# Notes on a Minibinder for a MAP Kinase Kinase

The target is a mitogen-activated protein kinase kinase from Saccharomycetales.

Target sequence: MENNDSMNMDIDEELTTSMNNNNNTQQQVDSVEEVDSFSTKHHLEQLTPYDWHLLANSNKIVEISKLGEGNGGSVSKCYLPDLLPNKQIFALKLIITDSNPDIQKQIFRELEVSRKCQHPNIVKYYGTFLLEKQSMIGISMEYMDGKSLDSIYKEVLKRDKTNRINEKVLGKIANSILNGLDYLHSKNIIHRDIKPSNILLDTKGNVKLCDFGVSGEAVNSFASTFVGTQYYMAPERITGGNYSISSDIWSLGMSLLEVANGDFPIVSSLGPIEVVEMISRSHLELKDFEEDNIYWSNEFKAFISKCLIKDYRRRPKPGDLLASDEWCLIQSKEKVRMDKFVKVVWELNE

Starting binder design: SDDDEEELAVMFYFFIIFMYDRSDEIDARYFRRQFFRFLRRFLSRYDLSDDAYRRLARRMERLLRRFGLDRFLPRDLDILYLVRKYRRR

A model of the two together, with the target as the first chain:
């Protein structure tokens, strides 16, 4: 996949600003190393961990825009001015860490597992580096120009509150994510943070998972309302029970239920007892919206119900769903122009 | 049954994340009221084995501590006593 974007923006004009930080007595030696390190490399995947360390600690990473911010860090759209012959766009996630080096080392090791994963439905990770002075860890990764499923379904509703994402599109998304999860399971990796904002699309129609392989609770998910990240977590993850890749299936089920309904499945105006009552009666079900002319197949409803089986020991694994779930099998045969879907959502067809 | 114990634990899990999501907006008086409402509403539907109640109480205690919501309850509160007290008669 090439990152030749059509950005004819002021990226080149920002190069000089990022390069003006050399005032060290070792400037001659450092300049030679920096030039030689990048003069023969043309793609982000060729960069070594040492390259990323140097780039990050010499202010050579240029931020184009913020993609998100929170108390635990940020995500930005970036490029490297020194990577010839073109300006390849990537996403940079900065995570605020504990100042304890042992905790930093543990987080670093877990992130390296993520970097080694290669799968069509897993966001490509380019490098991980430490910003010691700021107590931050940086992660460079593939930039997904179709944005998150969270942004997509909200944009669909913004344009027409009675509209929903087509079931065939959701079927392609589900099959893509299940293939990604099945791959992670084969590597003994649990994602731990499946939610619509961690399901990314691009304008070529690819669907990919991001932000996996770390103790996800340390990566600063905030819920400032009662409708938050915590509701995507499978119950066994927090009760201290044994959990497995099927815990990610719960989170997938909740994510698809939210996206299909066009709203988070827990009504925010209810009190705590009423919310628990709703959940306990399996009111986490995919239902039709007759007034909006929205009807879901019985197979899709059954798929969601399987994902939301409360007992993790009976909840299916990704491979089980891919191999034998009727909705997954039907949807795997559908021909869906996912690239056109993404471009229509963002009005990129000109 | 084991299914009933798990169902209650999952219900309590959702109660906890709802209260945690709002923990900046609530006080101990509100939390205690809702906690006892939970016991009355949901424990009354089940009659578990003694071992299941012991496991359930430990799971509930871990959840309270993990989310810092135990700060809203008396330090010597006996969760095991409470889940047995509110069980289906």
């Amino acid at each position: 996949m090439e990152n030749n974007d059509s950005m004819n923006m002021d990226i080149d004009e920002e190069l000089t600003t990022s390069m003006n930080n050399n005032n060290n007595t070792q400037q001659q030696v450092d300049s030679v190393e920096e030039v030689d390190s990048f003069s023969t490399k043309h793609h982000l995947e060729q960069l070594t961990p040492y390259d990323w360390h140097l780039l990050a600690n010499s202010n050579k990473i240029v931020e184009i825009s913020k993609l998100g911010e929170g108390n635990g860090g940020s995500v930005s759209k970036c490029y490297l001015p020194d990577l010839l012959p073109n300006k390849q766009i990537f996403a940079l996630k900065l995570i605020i860490t504990d100042s304890n080096p042992d905790i930093q080392k543990q987080i670093f090791r877990e992130l390296e597992v993520s970097r080694k994963c290669q799968h069509p439905n897993i966001v490509k990770y380019y490098g991980t580096f430490l910003l010691e002075k700021q107590s931050m860890i940086g992660i460079s990764m593939e930039y997904m120009d179709g944005k998150s499923l969270d942004s997509i379904y909200k944009e669909v509703l913004k344009r027409d509150k009675t509209n929903r994402i087509n079931e065939k599109v959701l079927g392609k998304i589900a099959n893509s994510i299940l293939n990604g999860l099945d791959y992670l399971h084969s590597k003994n990796i649990i994602h731990r943070d499946i939610k619509p904002s961690n399901i990314l699309l691009d304008t070529k129609g690819n669907v990919k998972l991001c932000d996996f392989g770390v103790s996800g609770e340390a990566v600063n998910s905030f819920a400032s309302t009662f409708v938050g990240t915590q509701y995507y977590m499978a119950p066994e993850r927090i009760t201290g029970g044994n959990y497995s890749i099927s815990s990610d299936i719960w989170s997938l089920g909740m994510s698809l239920l939210e996206v299909a309904n066009g709203d988070f499945p827990i009504v925010s105006s209810l009190g705590p007892i009423e919310v628990v009552e709703m959940i306990s009666r399996s009111h986490l079900e995919l239902k039709d919206f007759e007034e909006d002319n929205i009807y879901w197949s019985n197979e899709f409803k059954a798929f969601i119900s399987k994902c939301l089986i409360k007992d993790y020991r009976r909840r299916p694994k990704p491979g089980d769903l891919l191999a034998s779930d009727e909705w997954c099998l039907i949807q795997s045969k559908e021909k869906v122009r996912m690239d056109k879907f993404v471009k229509v959502v963002w009005e990129l067809n000109e | 049954s084991d299914d009933d114990e798990e169902e209650l634990a999952v219900m309590f899990y959702f109660f906890i994340i709802f209260m945690y999501d709002r923990s900046d907006e609530i006080d101990a008086r509100y939390f205690r009221r809702q906690f006892f409402r939970f016991l009355r509403r949901f424990l009354s539907r089940y009659d578990l084995s003694d071992d299941a109640y012991r496991r359930l109480a430990r799971r509930m205690e871990r959840l309270l501590r993990r989310f810092g919501l135990d700060r809203f309850l008396p330090r010597d509160l006996d969760i095991l006593y409470l889940v047995r007290k509110y069980r289906r008669r």

All structures here are computed models, and every verdict on binding is likewise a computed prediction, not a laboratory measurement.

## Helix 2 and helix 3: around Ile273 and Thr239

The first variant carries one substitution, R41K, on helix 2 of the binder. Predicted affinity is essentially unchanged, so the starting sequence remains the working design. Arg41 lies against the target's Ile273, and Lys41 does the same. Both side chains are long, flexible and positively charged, which probably explains why the exchange costs nothing and gains nothing.

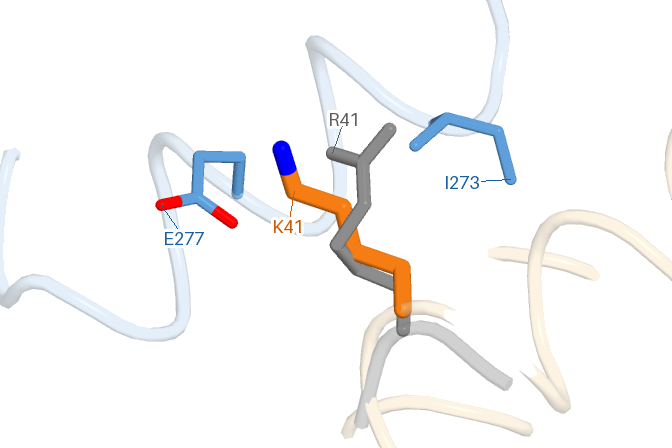
R41K on the binder, with the old side chain in gray, the new one in orange and the target's Ile273 and Glu277 in blue. The close-ups each come from a single predicted structure, whose polar contacts are dashed; the text goes by what most predictions agree on, which may be fewer bonds.

The second variant is a double, A9F/R59K, with one substitution on helix 1 and one on helix 3. It comes out ahead in the prediction and becomes the working design. Ala9 has no lasting contact with the target, whereas Phe9 reaches Ile238 and Thr239. Arg59 only grazes Thr239, and Lys59 makes no steady contact at all. Some older contacts disappear too: Tyr13 no longer touches Pro235, and Phe14 no longer touches Trp250. The new aromatic surface at position 9 is a plausible source of the gain, but the two substitutions are not tested apart.

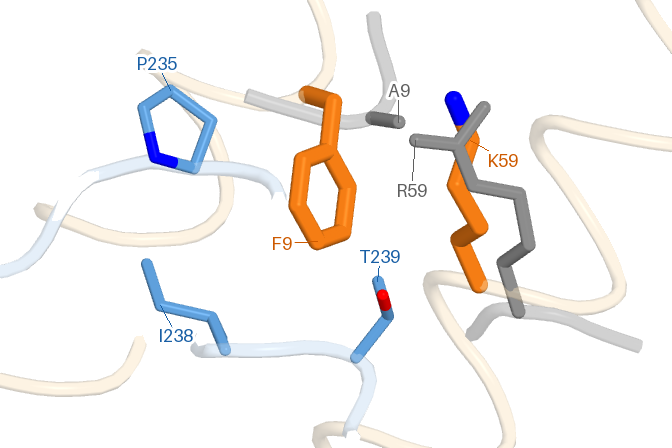
A9F and R59K on the binder, shown with the target's Pro235, Ile238 and Thr239.

The third variant returns to helix 2 with R41Y. Computed binding neither rises nor falls by a meaningful amount, and the working design stays as it is. In that design Arg41 touches Ile273 and also forms a salt bridge with the target's Glu277. Tyr41 gives up the charge pairing but rests on both residues, and the binder's Phe18 picks up a contact with Ile266. Contact through the ring may offset the lost salt bridge. Taken with R41K, this suggests that position 41 accepts quite different side chains, provided they can still cover Ile273.

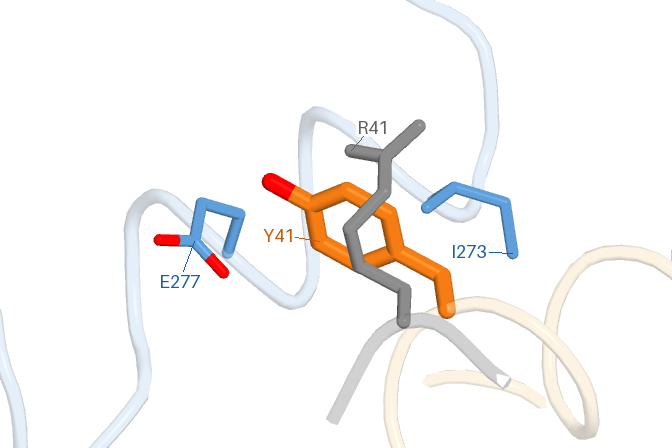
R41Y on the binder, shown with the target's Ile273 and Glu277.

## Helix 1: the face toward Pro272 and Ile279

Next comes E6I/F18I, two substitutions on helix 1. The pair is predicted to improve binding, and it is carried forward. Glu6 sits at the edge of the interface, barely reaching Pro235 and Lys310; Ile6 settles against Lys310 and Asp311. Phe18 lies on Gly271, Pro272 and Val275, while Ile18 keeps the last two and exchanges Gly271 for Ile266. Around them, Val10 gains Lys310 and Phe14 gains Leu284, though Phe9 loses Ile238 and Phe14 loses Tyr231. Ile18 is smaller than Phe18 yet still apolar, so it suits its apolar neighbors. How much each substitution contributes remains unknown.

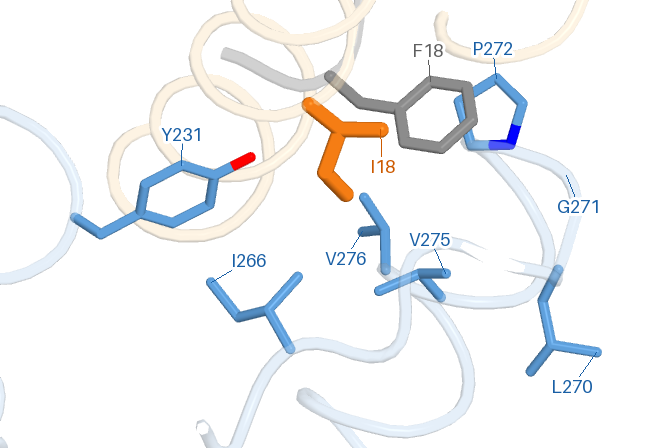
F18I on the binder, shown with the target's Tyr231, Ile266, Leu270, Gly271, Pro272, Val275 and Val276.

F14Y/F15H alters two neighboring aromatic residues in the middle of helix 1. The result is a large predicted loss, and the working design is kept. Before the change, Phe14 lies among the target's Ile266, Ile279 and Leu284, and Phe15 covers Pro272 and Ile273. Afterwards the model cannot place the binder reliably, so no new contacts can be read. Both substitutions add polar groups to side chains that face mostly apolar residues, a likely reason for the loss, although the pair cannot show which one matters more.

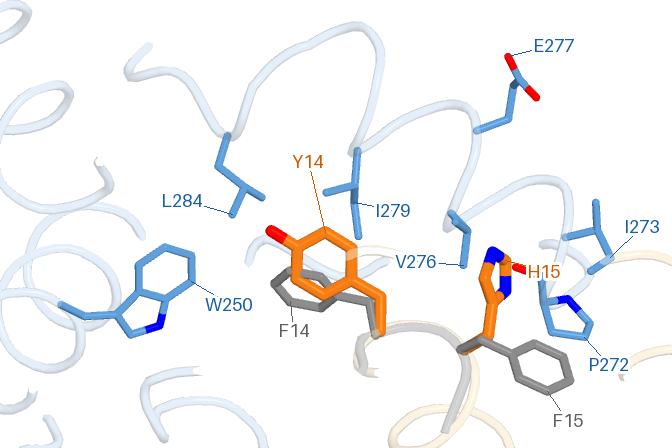
F14Y and F15H, with the variant laid onto the earlier design's pose, near the target's Trp250, Pro272, Ile273, Val276, Glu277, Ile279 and Leu284.

The following variant changes position 15 alone: F15D. Predicted affinity decreases sharply, and again the working design stands. Phe15 has been resting on Pro272 and Ile273; with Asp15, the model once more finds no dependable placement. Here the loss belongs to a single substitution. Asp is short and negatively charged, so it can neither replace the ring's apolar surface nor easily give up its water next to Pro272 and Ile273.

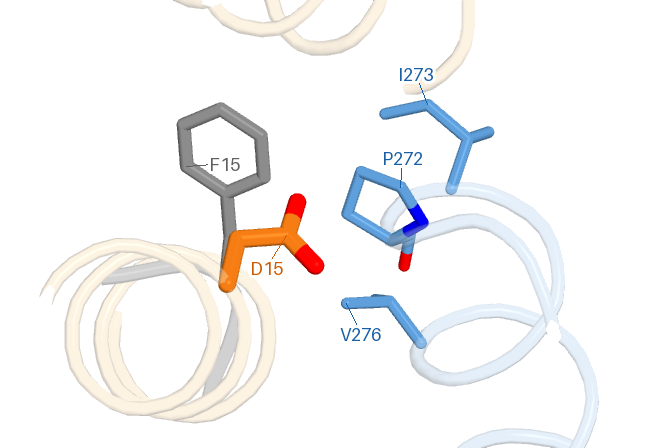
F15D, with the variant laid onto the earlier design's pose, near the target's Pro272, Ile273 and Val276.

## Helix 1: from Met233 to Lys310

Y13F removes one hydroxyl group from helix 1. The variant is predicted to improve binding and becomes the working design. Tyr13 hydrogen-bonds through its side chain to the backbone of the target's Gln230 and Met233, while its ring lies against Met233, Pro235 and Ile238. Phe13 loses the hydrogen bonds but keeps all three ring contacts, and the binder's Tyr20 gains a contact with Gln230. A reasonable inference is that, in this largely apolar spot, freeing the side chain of a polar group is worth more than the hydrogen bonds it made.

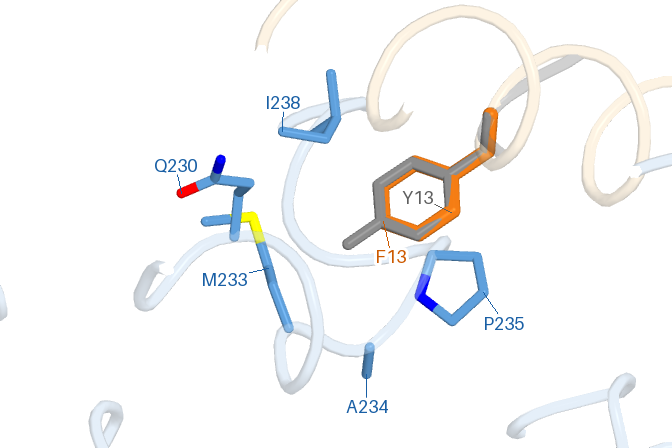
Y13F on the binder, shown with the target's Gln230, Met233, Ala234, Pro235 and Ile238.

E7S/Q34E pairs a helix 1 substitution with one on helix 2. The prediction shows no real change, so the working design is retained. Glu7 contacts Lys310 and forms a salt bridge with it; Ser7, short and uncharged, only brushes against that residue. Gln34 and Glu34 both touch Pro272. Phe9 also loses Thr239. The contacts alone would suggest a small loss, and they do not explain why none appears.

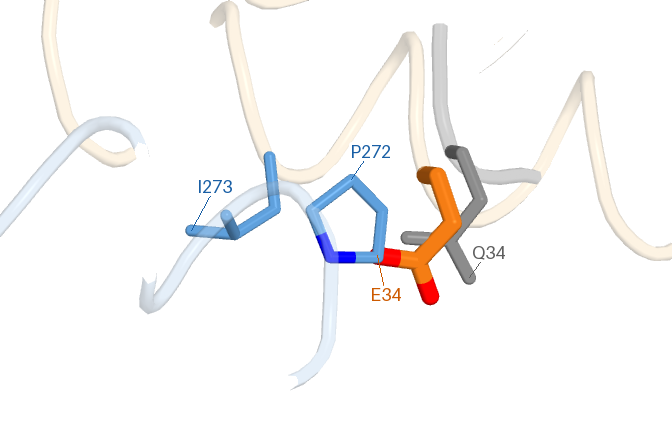
Q34E on the binder, shown with the target's Pro272 and Ile273.

F14L/I18N changes two helix 1 positions that face the target. It falls far behind in the prediction and is not carried forward. Phe14 has been touching Trp250, Ile266, Ile279 and Leu284, and Ile18 has been covering Ile266, Pro272 and Val275. With both replaced, the binder has no trustworthy modelled placement. Asn18 brings a polar amide to an apolar patch, and Leu14 offers less surface than Phe14. Either could contribute, and the pair does not separate them.

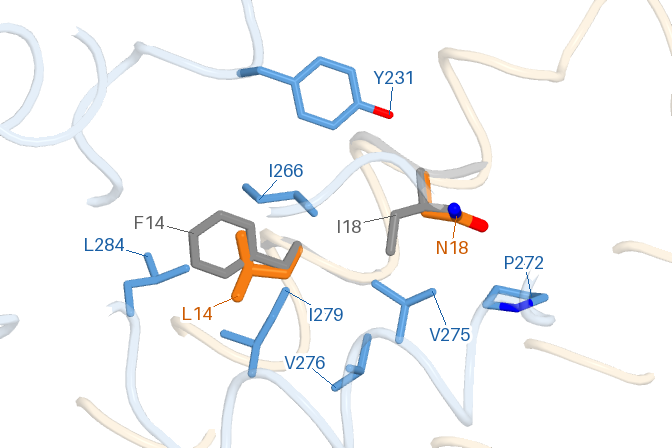
F14L and I18N, with the variant laid onto the earlier design's pose, near the target's Tyr231, Ile266, Pro272, Val275, Val276, Ile279 and Leu284.

I6K/F9W places a charged residue and a larger aromatic one near the start of helix 1. Computed binding goes down steeply, and the working design is unchanged. Ile6 contacts Lys310 and Asp311, but Lys6 shifts to Thr239 and lies near Arg313, a residue of like charge. Phe9 touches Pro235 and Thr239; Trp9 keeps only Thr239. The disturbance spreads: Val10 loses Lys310, and Phe14 loses Ile266 and Leu284, while Ile17, Arg66 and Phe67 gain contacts with Phe226 or Phe222. Such widespread changes suggest that the binder sits differently, but not which substitution is responsible.

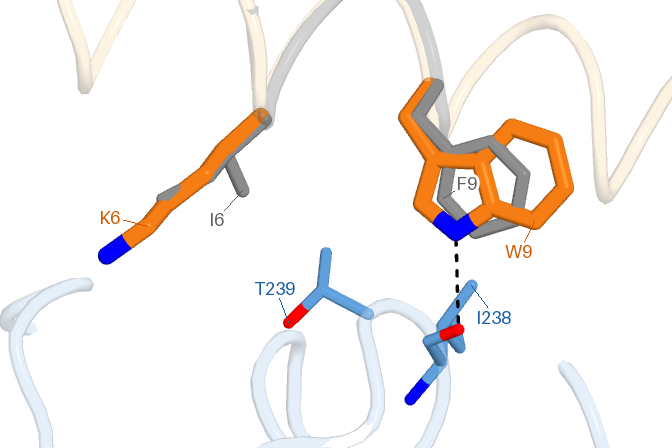
I6K and F9W, with the old binder laid onto the new pose, near the target's Ile238 and Thr239.

## Helix 3 and helix 1: around Ile238 and Trp250

L63G strips the side chain from a helix 3 residue. It comes out ahead in the prediction and becomes the working design. Leu63 rests on the target's Ile238, which Gly63 scarcely reaches. In exchange, Phe9 gains Ile238 and Phe13 gains Ala234. Removing bulk may let these aromatic residues fit more closely. A caution applies: glycine generally weakens helices, and better predicted binding does not show that the binder folds equally well.

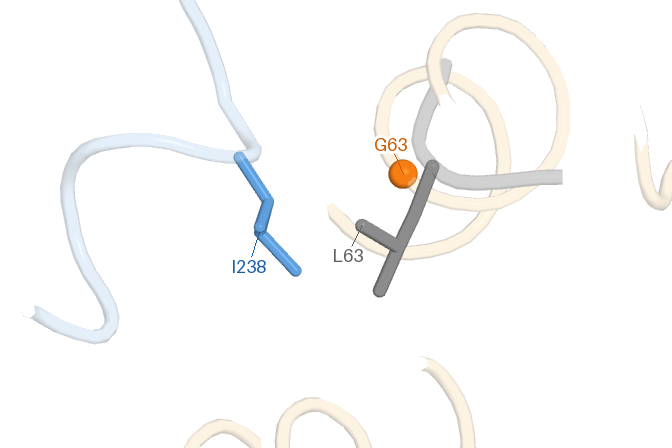
L63G on the binder, shown with the target's Ile238.

I6E/I18F puts the original residues back at two helix 1 positions, now in a changed background. Predicted affinity stays level, and the working design is kept. Glu6 still touches Asp311 but is now close to a like charge and loses Lys310. Phe18 keeps Pro272 and Val275 and adds Gly271. Elsewhere, Glu7 loses its salt bridge with Lys310, Arg22 its hydrogen bond to the backbone of Leu270, and Phe38 its contact with Ile273. Despite these losses the balance holds, so the earlier benefit of Ile at both positions should not be taken as a fixed rule.

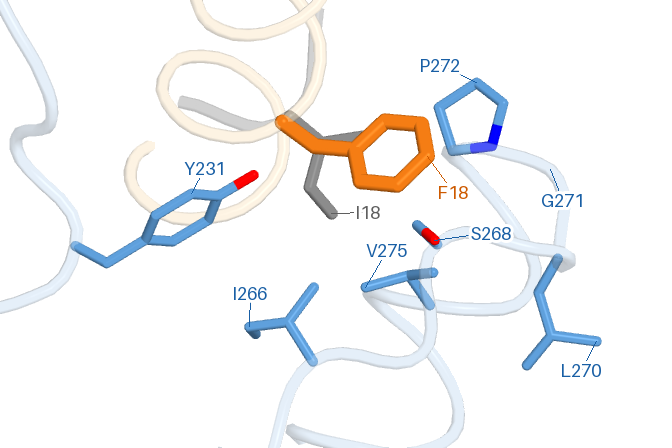
I18F on the binder, shown with the target's Tyr231, Ile266, Ser268, Leu270, Gly271, Pro272 and Val275.

I6T/V10Y again works on the first half of helix 1. The pair brings a predicted gain and is carried forward. Ile6 touches Lys310 and Asp311, whereas Thr6 barely meets Lys310. Val10 covers Pro235 and Lys310; Tyr10 keeps both and extends to Trp250 and Ile279. On helix 3, Arg66 gains a hydrogen bond to Tyr243. The broader aromatic surface at position 10 is the likelier contributor, since position 6 loses contact, but the two are not tested separately.

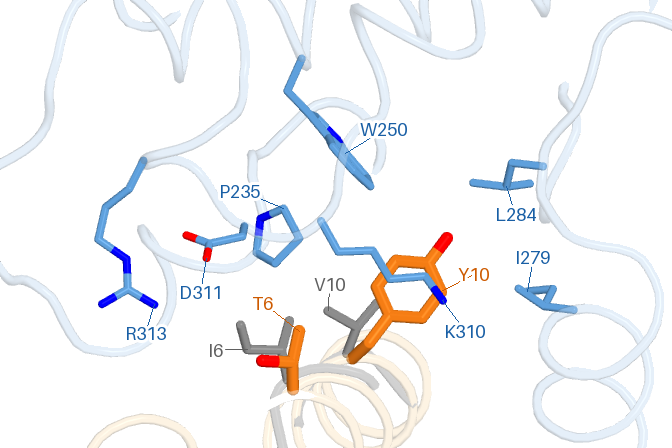
I6T and V10Y on the binder, shown with the target's Pro235, Trp250, Ile279, Leu284, Lys310, Asp311 and Arg313.

R62K/F67L changes two helix 3 residues. The variant is predicted to bind about as well as the working design, which therefore stays. Arg62 and Lys62 both touch Thr239, and Lys62 adds a side-chain hydrogen bond to its backbone. Phe67 lies on Phe226, Met233 and Ile238; Leu67 keeps all but Met233. Phe14 gains Trp250 and Phe15 gains Pro272, while Arg66 loses Gly240 and its hydrogen bond to Tyr243. These mixed changes fit a level result.

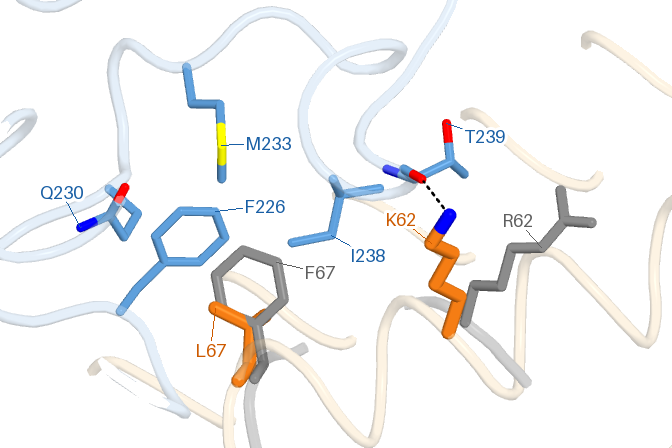
R62K and F67L on the binder, shown with the target's Phe226, Gln230, Met233, Ile238 and Thr239.

## The whole interface

The best design overall is the one carrying I6T/V10Y on top of the earlier accepted substitutions. Its predicted gain over the starting design is large, and its modelled placement is confident.

Final binder design: SDDDETELFYMFFFFIIIMYDRSDEIDARYFRRQFFRFLRRFLSRYDLSDDAYRRLARKMERGLRRFGLDRFLPRDLDILYLVRKYRRR

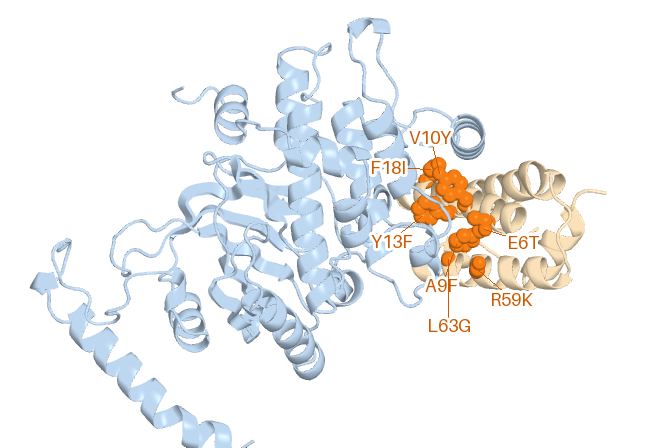
The whole final complex, with the target in pale blue, the binder in pale orange and the side chains that differ from the start as orange spheres.

## What this target wants from a binder

The predictions favor an apolar, largely aromatic helix 1. Position 15 needs an apolar side chain such as Phe against Pro272 and Ile273; Asp there is clearly harmful. Phe also looks right at position 14, near Ile266, Ile279 and Leu284, though its replacements were only tried alongside other changes. Position 18 accepts Ile or Phe beside Pro272 and Val275, while Asn appears only in a failed pair.

Near Pro235 and Ile238, Phe13 is favored over Tyr, and Gly63 over Leu. Phe9 and Tyr10 look useful, but each arrived with a partner. Trp9 and Lys6 are best avoided together; position 6 otherwise tolerates several residues.

On helix 2, position 41 is forgiving: Arg, Lys and Tyr all cover Ile273. Arg37 and Arg45 pair with the target's Glu274 and Glu277, a sensible match of charges that no variant tests. The safest course is to preserve the apolar center, avoid placing polar or charged groups in it, and explore more freely at the edges.